Designing a minibinder against HslV

The target is the ATP-dependent protease subunit HslV from Escherichia coli: MTTIVSVRRNGHVVIAGDGQATLGNTVMKGNVKKVRRLYNDKVIAGFAGGTADAFTLFELFERKLEMHQGHLVKAAVELAKDWRTDRMLRKLEALLAVADETASLIITGNGDVVQPENDLIAIGSGGPYAQAAARALLENTELSAREIAEKALDIAGDICIYTNHFHTIEELSYKA

The starting binder has 64 residues: NKEIDEAIKRLKRISRSALEWLFGGLDEYEDPDKEFDRRGEVVKEIMDEAYEARQILKEIKAAQ

Folding the sequences together gives this model.
């Protein structure tokens, strides 16, 4: 069980995730790093779902990025297509949040590539709590993208029994 | 920092080789789905360790 949040503001984009892995209602690990940097640190990515499936998908996505000279949307569409149609890949169960300086996307095993409104991503068990918190902070404060993501995850961790307070955060800075 | 860059490249090759192994030769098994699941658990550890090692090397390079 997982919470992943991504926030974009003022030439910064952040993906942040909690550390909890569960089997049913049992906490198995509290320090899973659910967010990575890909493609020579030009892309950040996080996952909700199984850790083995996610690491496989990160490697596949990075290969798609290499094939498409870092074009995020093209790489995401190609991954989603393969993920939906390939016999072995469609067994992988995860949601991916990916971002670069140009876009923030959710990629699913159903062939979906979604660019969320206001570049706010919130997925996983605590996703609705993080989304509400991050939206309120975006609309009512001048906090940085990183500060908003951290606060949104902390709030989700207080509410969601499947979300802890161990955070992995990756950030890109760019000229907007 | 040619040595650090080369080490990072070798760690990326390790992850890519693990990925290629995960999908290779599965139709030679009685139960390809079961073998794929077994390999996925092995590959998870290989890919995670290779990634973490690359991040350590990047931190060393940045400190110089």
């Amino acid at each position: 069980m997982t919470t992943i949040v991504s926030v974009r503001r003022n030439g910064h984009v952040v993906i942040a995730g909690d550390g909890q892995a569960t089997l049913g209602n049992t906490v198995m690990k509290g320090n899973v790093k659910k967010v990575r940097r890909l493609y020579n640190d030009k892309v950040i990515a996080g996952f909700a779902g199984g850790t083995a499936d996610a690491f496989t998908l990160f490697e596949l996505f990075e290969r798609k990025l290499e094939m498409h000279q870092g074009h995020l949307v093209k790489a995401a569409v190609e991954l989603a297509k393969d993920w939906r149609t390939d016999r072995m890949l469609r067994k992988l169960e995860a949601l991916l949040a990916v971002a670069d300086e140009t876009a923030s996307l959710i990629i699913t095993g159903n062939g979906d590539v979604v660019q969320p409104e206001n570049d706010l991503i919130a997925i996983g068990s605590g996703g609705p709590y993080a989304q509400a918190a991050a939206r309120a902070l975006l609309e009512n404060t001048e906090l940085s993208a990183r500060e908003i993501a951290e606060k949104a995850l902390d709030i989700a961790g207080d509410i969601c029994i499947y979300t802890n307070h161990f955070h992995t955060i990756e950030e890109l800075s760019y000229k907007a | 920092n040619k040595e650090i860059d080369e080490a990072i490249k070798r760690l990326k090759r390790i992850s890519r080789s693990a990925l290629e192994w995960l999908f290779g030769g599965l139709d030679e098994y009685e139960d390809p789905d079961k073998e794929f699941d077994r390999r996925g658990e092995v590959v998870k550890e290989i890919m995670d360790e290779a990634y973490e090692a690359r991040q350590i090397l990047k931190e060393i390079k940045a400190a110089q």

All structures and binding outcomes here are computed predictions, not measurements.

Q: Trial 1 makes the binder mutations E20→Q and Y51→E. E20 has no steady partner, while Y51 rests on target R36 and hydrogen-bonds to the backbone of target R37. Is affinity gained or lost?

A: A large loss is predicted, and the binder cannot be placed reliably. Losing the tyrosine's contacts is a plausible cause.

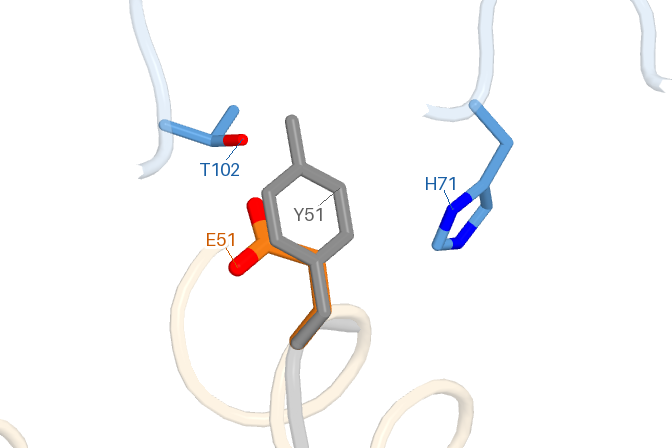
Y51→E is shown with the old binder laid onto the new pose, the old side chain gray, the new one orange, and target H71 and T102 blue. Each close-up shows one of several predicted models, with close polar atoms joined by dashes; a bond that most other predictions lack is treated as absent in the text.

Q: Trial 2 pairs Y51→Q, beside target R36 and R37, with A62→E, at a second-helix position lacking steady contacts. Which binds more tightly, the variant or the starting design?

A: The starting design, by a wide predicted margin. No dependable pose emerges, and suspicion again falls on position 51.

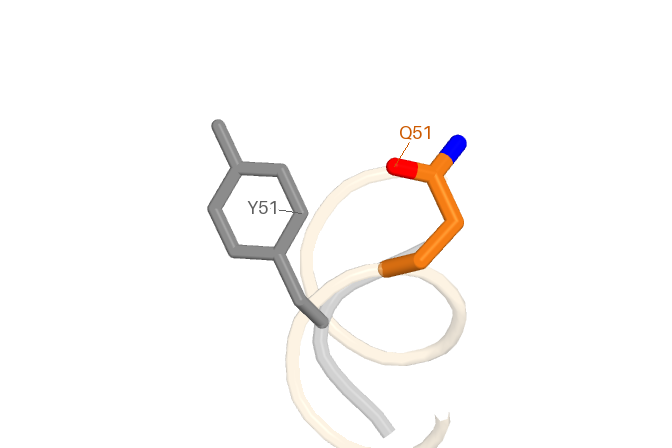
Y51→Q is shown with the old binder laid onto the new pose.

Q: Trial 3 combines R16→F and K44→A. R16, on the first helix, has no steady contact; K44, on the second, lies against target T51, A52 and F55. Is this positive, negative or null for affinity?

A: Positive, by prediction, and this becomes the current lead. F16 lies against target R63 and A44 still touches target A52 and F55, though binder F23 leaves target T56. The added ring, the smaller residue at 44, or both may improve the fit.

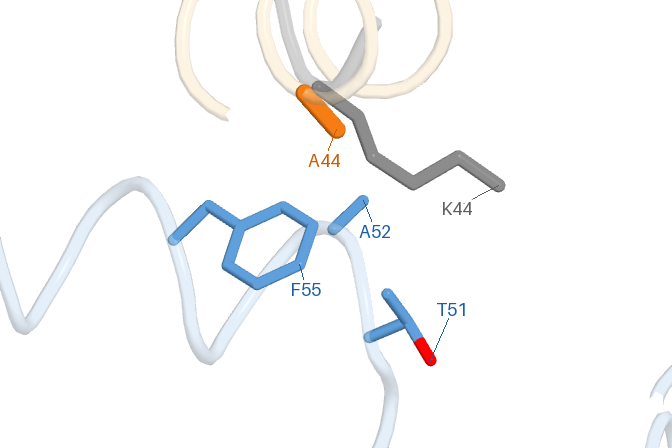
K44→A is shown with target T51, A52 and F55.

Q: Trial 4 makes E20→D and K58→F. E20 lacks a partner, and K58, late in the second helix, forms a salt bridge with target D41. Does affinity rise or fall?

A: Neither; predicted affinity is about the same, and the current lead stays. D20 forms a salt bridge with target R63, and F58 rests on target D41. The bridge gained may offset the one lost.

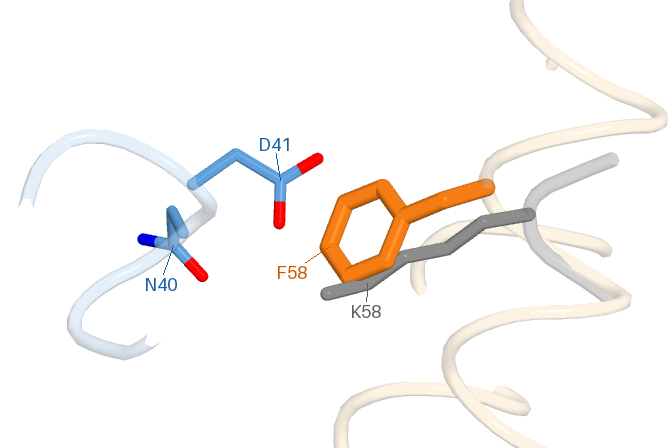
K58→F is shown with target N40 and D41.

Q: Trial 5 joins S15→Q to Y51→Q. S15 only grazes target E59, while Y51 engages target R36 and R37. Does the variant or the current lead bind more tightly?

A: The current lead is predicted to bind far more tightly. The variant's placement is uncertain, as in the earlier trials that remove Y51.

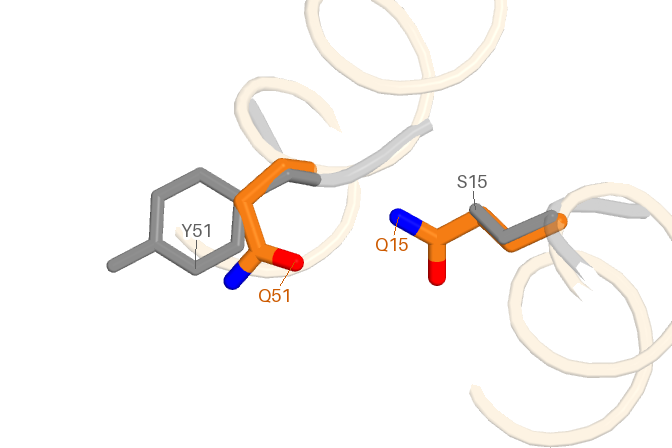
Y51→Q and S15→Q are shown with the old binder laid onto the new pose.

Q: Trial 6 makes L22→N and E52→T. L22 touches target T56, and E52 pairs with target K33. Is the effect positive, negative or null?

A: Strongly negative, as modelled, with no reliable pose. Losing either a nonpolar contact or a salt bridge could be responsible.

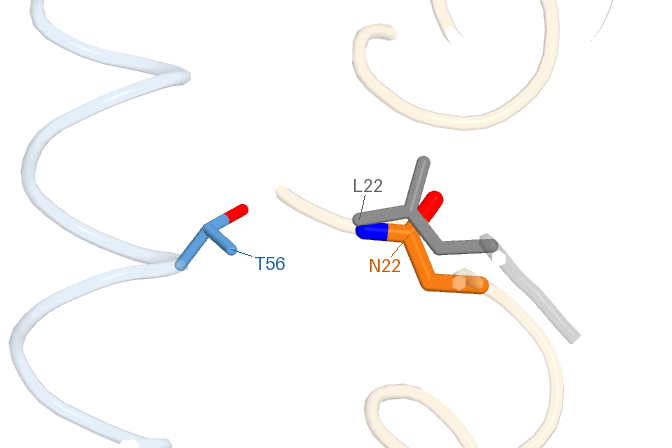
L22→N is shown with target T56.

Q: Trial 7 makes D33→E and F36→D early in the second helix. D33 bridges to target R87 and contacts target K91; F36 sits against target M88 and L92. Is affinity gained or lost?

A: Predicted affinity drops sharply, and the binder finds no clear placement. A carboxylate probably suits that greasy patch poorly, although D33→E may contribute.

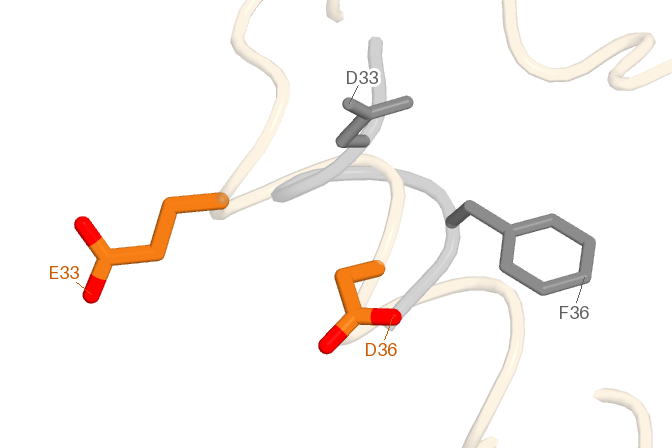
D33→E and F36→D are shown with the old binder laid onto the new pose.

Q: Trial 8 tests Y51→Q alone, at the contact with target R36 and R37. Which binds more tightly, the variant or the current lead?

A: The current lead, by a large computed margin. This mutation is enough to leave the pose uncertain. Glutamine presumably cannot replace a ring that lies along the arginine while its hydroxyl reaches the backbone.

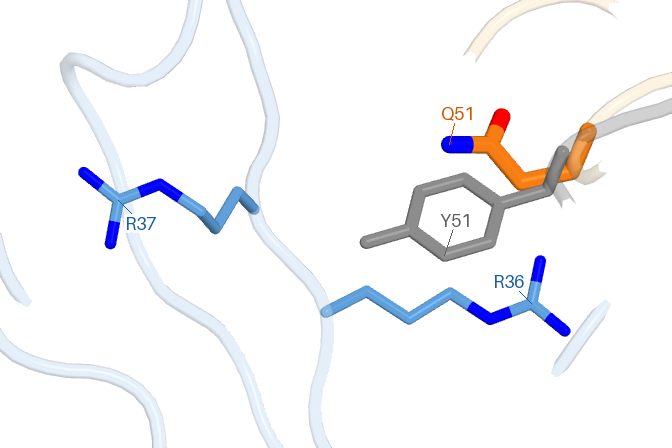
Y51→Q is shown with target R36 and R37.

Q: Trial 9 combines G40→Q and K58→F. G40, on the second helix, just brushes target A52, and K58 pairs with target D41. Is this positive, negative or null?

A: The prediction is positive, and both mutations carry forward. Q40 lies against target A52 and hydrogen-bonds to target D53 and T56, while F58 meets target N40 and D41. Glutamine may fill space that glycine leaves empty, but its effect is not isolated.

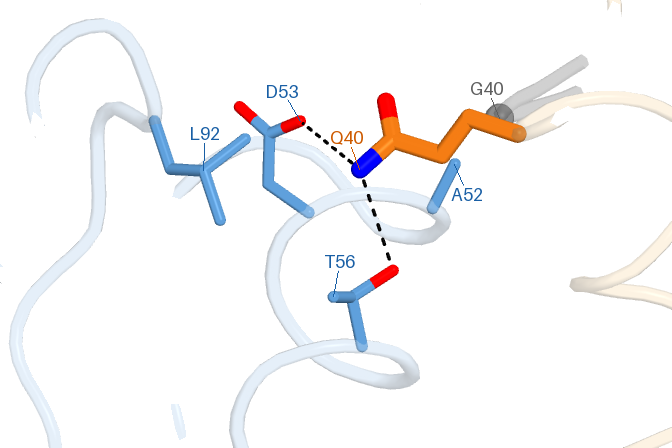
G40→Q is shown with target A52, D53, T56 and L92.

Q: Trial 10 makes M47→L and F58→K. M47, midway along the second helix, touches target F55, T56 and E59; F58 touches target N40 and D41. Does affinity rise or fall?

A: It is predicted to rise, making this the current lead. L47 retains target F55 and E59, K58 restores the bridge to target D41, and binder Q40 gains a hydrogen bond to the backbone of target A52. Either mutation could supply the benefit.

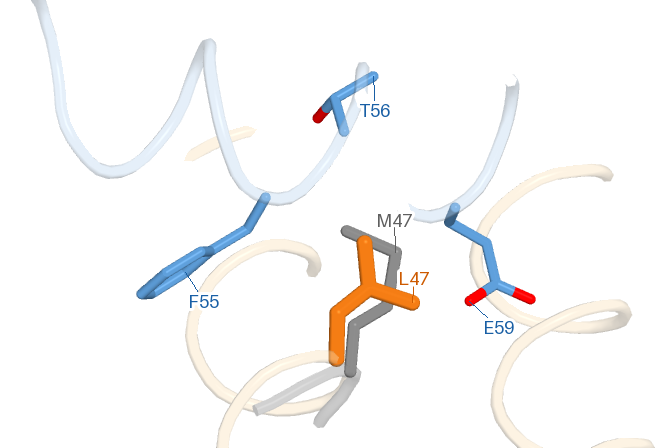
M47→L is shown with target F55, T56 and E59.

Q: Trial 11 repeats E20→D and K58→F, with E20 still unpartnered and K58 bridging to target D41. Is the variant or the current lead the tighter binder?

A: The variant, by prediction, and it takes over. D20 bridges to target R63, F58 rests on target N40 and D41, and binder K12 regains a hydrogen bond to target N40. The same pair is neutral in trial 4, so its value seems to depend on Q40, L47 or both.

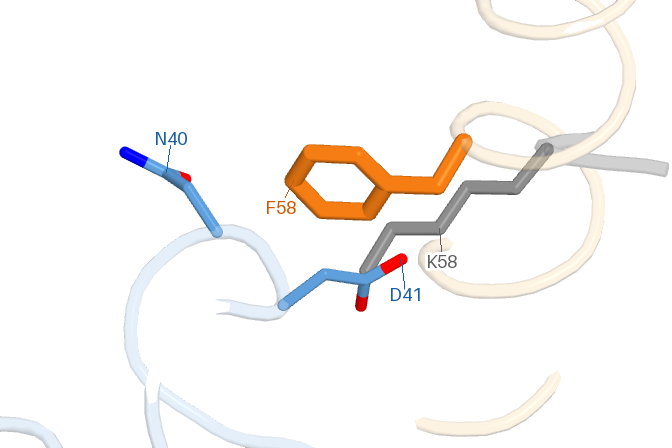
K58→F is shown with target N40 and D41.

Q: Trial 12 makes D20→E and Q40→G. D20 pairs with target R63, while Q40 contacts target A52 and D53. Is the effect positive, negative or null?

A: Strongly negative, as computed. E20 has no steady partner and G40 scarcely reaches target A52. Both positions lose polar contacts, which probably explains the drop.

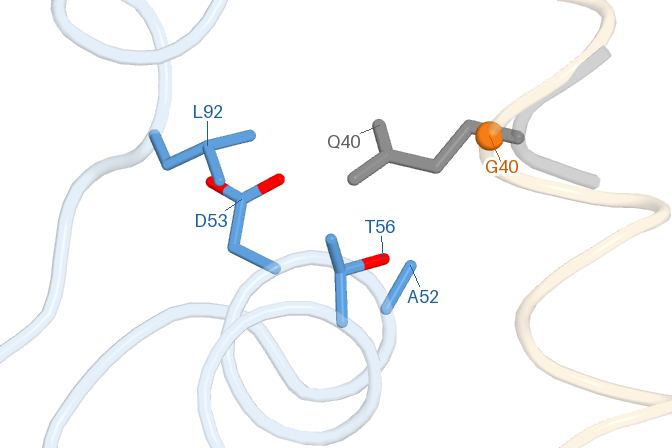
Q40→G is shown with target A52, D53, T56 and L92.

Q: Trial 13 makes D20→I and A44→M. D20 bridges to target R63, and A44 touches target A52. Is affinity gained or lost?

A: A large loss is expected, with no trustworthy pose. Isoleucine cannot form the salt bridge, and methionine may fit less well than alanine.

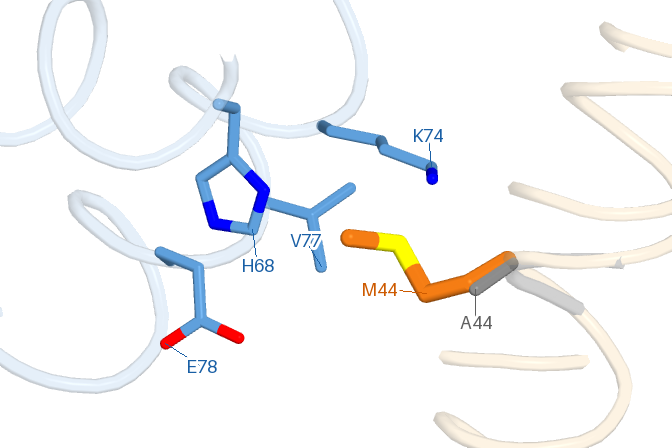
A44→M is shown with the old binder laid onto the new pose, beside target H68, K74, V77 and E78.

Q: Trial 14 combines F16→R and Y51→Q. F16 lies across target E62, R63 and E66, and Y51 engages target R36 and R37. Which binds more tightly, the variant or the current lead?

A: Predictions heavily favor the current lead, and the variant has no settled pose. Y51→Q alone does this in trial 8, so little can be inferred about position 16.

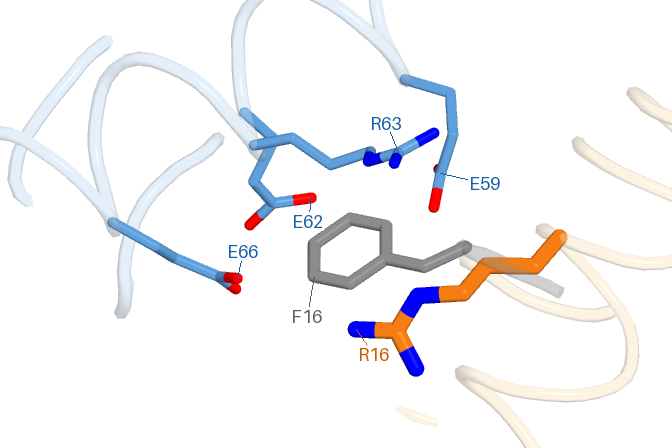
F16→R is shown with target E59, E62, R63 and E66.

Q: Trial 15 makes Q40→A and F58→K. Q40 contacts target A52 and D53; F58 contacts target N40 and D41. Is this positive, negative or null?

A: Negative, by prediction. K58 bridges to target D41, but A40 makes no steady contact and binder K12 loses its hydrogen bond to target N40. The missing hydrogen bonds may outweigh the restored bridge.

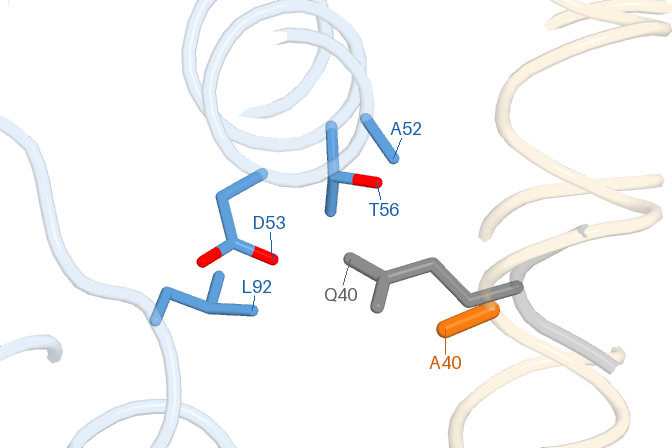
Q40→A is shown with target A52, D53, T56 and L92.

Q: Trial 16 makes Y51→Q and F58→K, replacing the rings that touch target R36 and R37 and target N40 and D41, respectively. Does affinity rise or fall?

A: Modelled affinity falls steeply. K58 pairs with target D41, and Q51 still touches target R36 but lacks the hydrogen bond to target R37. That bond may be part of what makes tyrosine valuable.

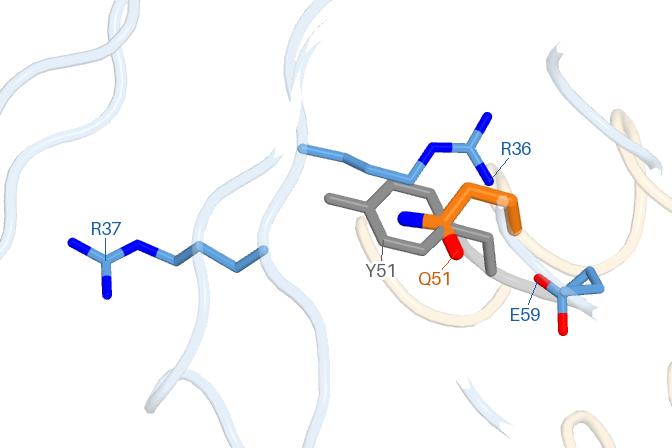
Y51→Q is shown with target R36, R37 and E59.

Q: Trial 17 makes Q40→A and A44→F. Both old residues touch target A52, and Q40 also hydrogen-bonds to target D53. Is the variant or the current lead the tighter binder?

A: The current lead, by a wide predicted margin. F44 reaches target T51, A52 and F55, but A40 has no steady contact and binder L47 leaves target F55. The ring may displace useful packing, compounding the loss of glutamine.

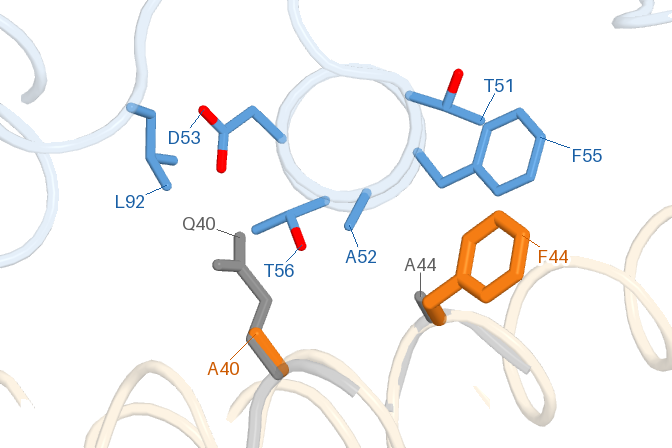
A44→F and Q40→A are shown with target T51, A52, D53, F55, T56 and L92.

Q: Trial 18 tests D48→Q. D48, on the second helix, bridges to target R36 and touches target F55. Is the effect positive, negative or null?

A: Most likely null, according to the prediction, so D48 stays. Q48 hydrogen-bonds to target R36 and still touches target F55, suggesting that a neutral polar group can stand in for the charge.

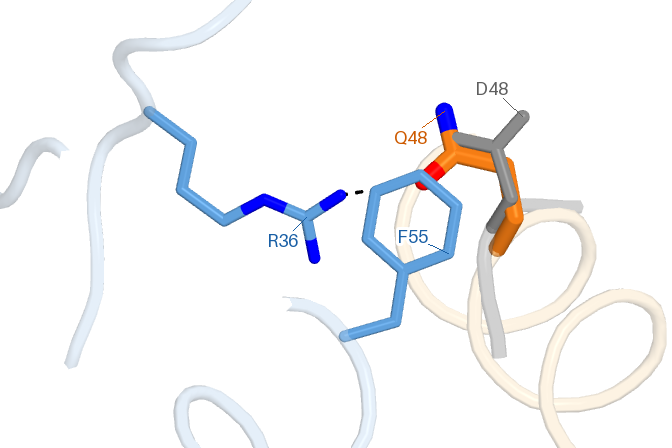
D48→Q is shown with target R36 and F55.

Q: Trial 19 tests L47→F, where leucine rests on target F55 and E59. Is affinity gained or lost?

A: A slight gain is predicted, and the mutation is kept. F47 retains both contacts and adds target T56, which binder L19 gives up. The broader ring probably covers this stretch of target helix a little better.

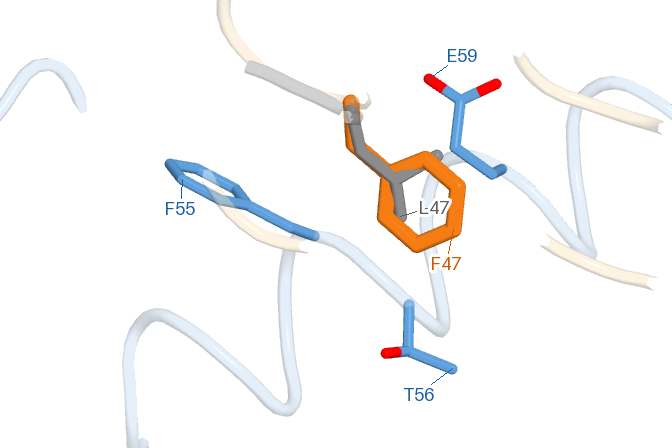
L47→F is shown with target F55, T56 and E59.

The best design comes from trial 19 and is predicted to bind far better than the start. It carries R16→F, E20→D, G40→Q, K44→A, M47→F and K58→F: NKEIDEAIKRLKRISFSALDWLFGGLDEYEDPDKEFDRRQEVVAEIFDEAYEARQILFEIKAAQ

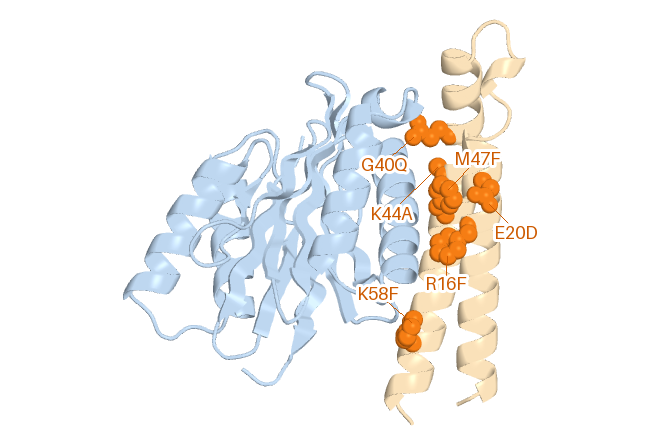
The final complex is shown with the target pale blue, the binder pale orange, and side chains that differ from the start as orange spheres.

The predictions most clearly favor tyrosine at binder position 51, lying on target R36 and bonding to the backbone of target R37. They also favor a hydrophobic residue at 47 against target F55, with phenylalanine slightly ahead of leucine. Binder F23, L26 and F36 cover the nonpolar patch around target M88, while binder D33 pairs with target R87 and K91.

On the evidence of paired mutations, the predictions prefer glutamine at binder position 40 for hydrogen bonds to target D53 and T56, phenylalanine at 16 and aspartate at 20 against target R63, and alanine at 44. Binder position 48 accepts aspartate or glutamine, and both lysine and phenylalanine at 58 appear in improved designs.

Above all, the predictions argue against swapping binder Y51 for glutamine. Less certainly, they disfavor glutamate at 51, glycine or alanine at 40, bulk at 44, isoleucine at 20, an acid at 36, and the combination of L22→N with E52→T.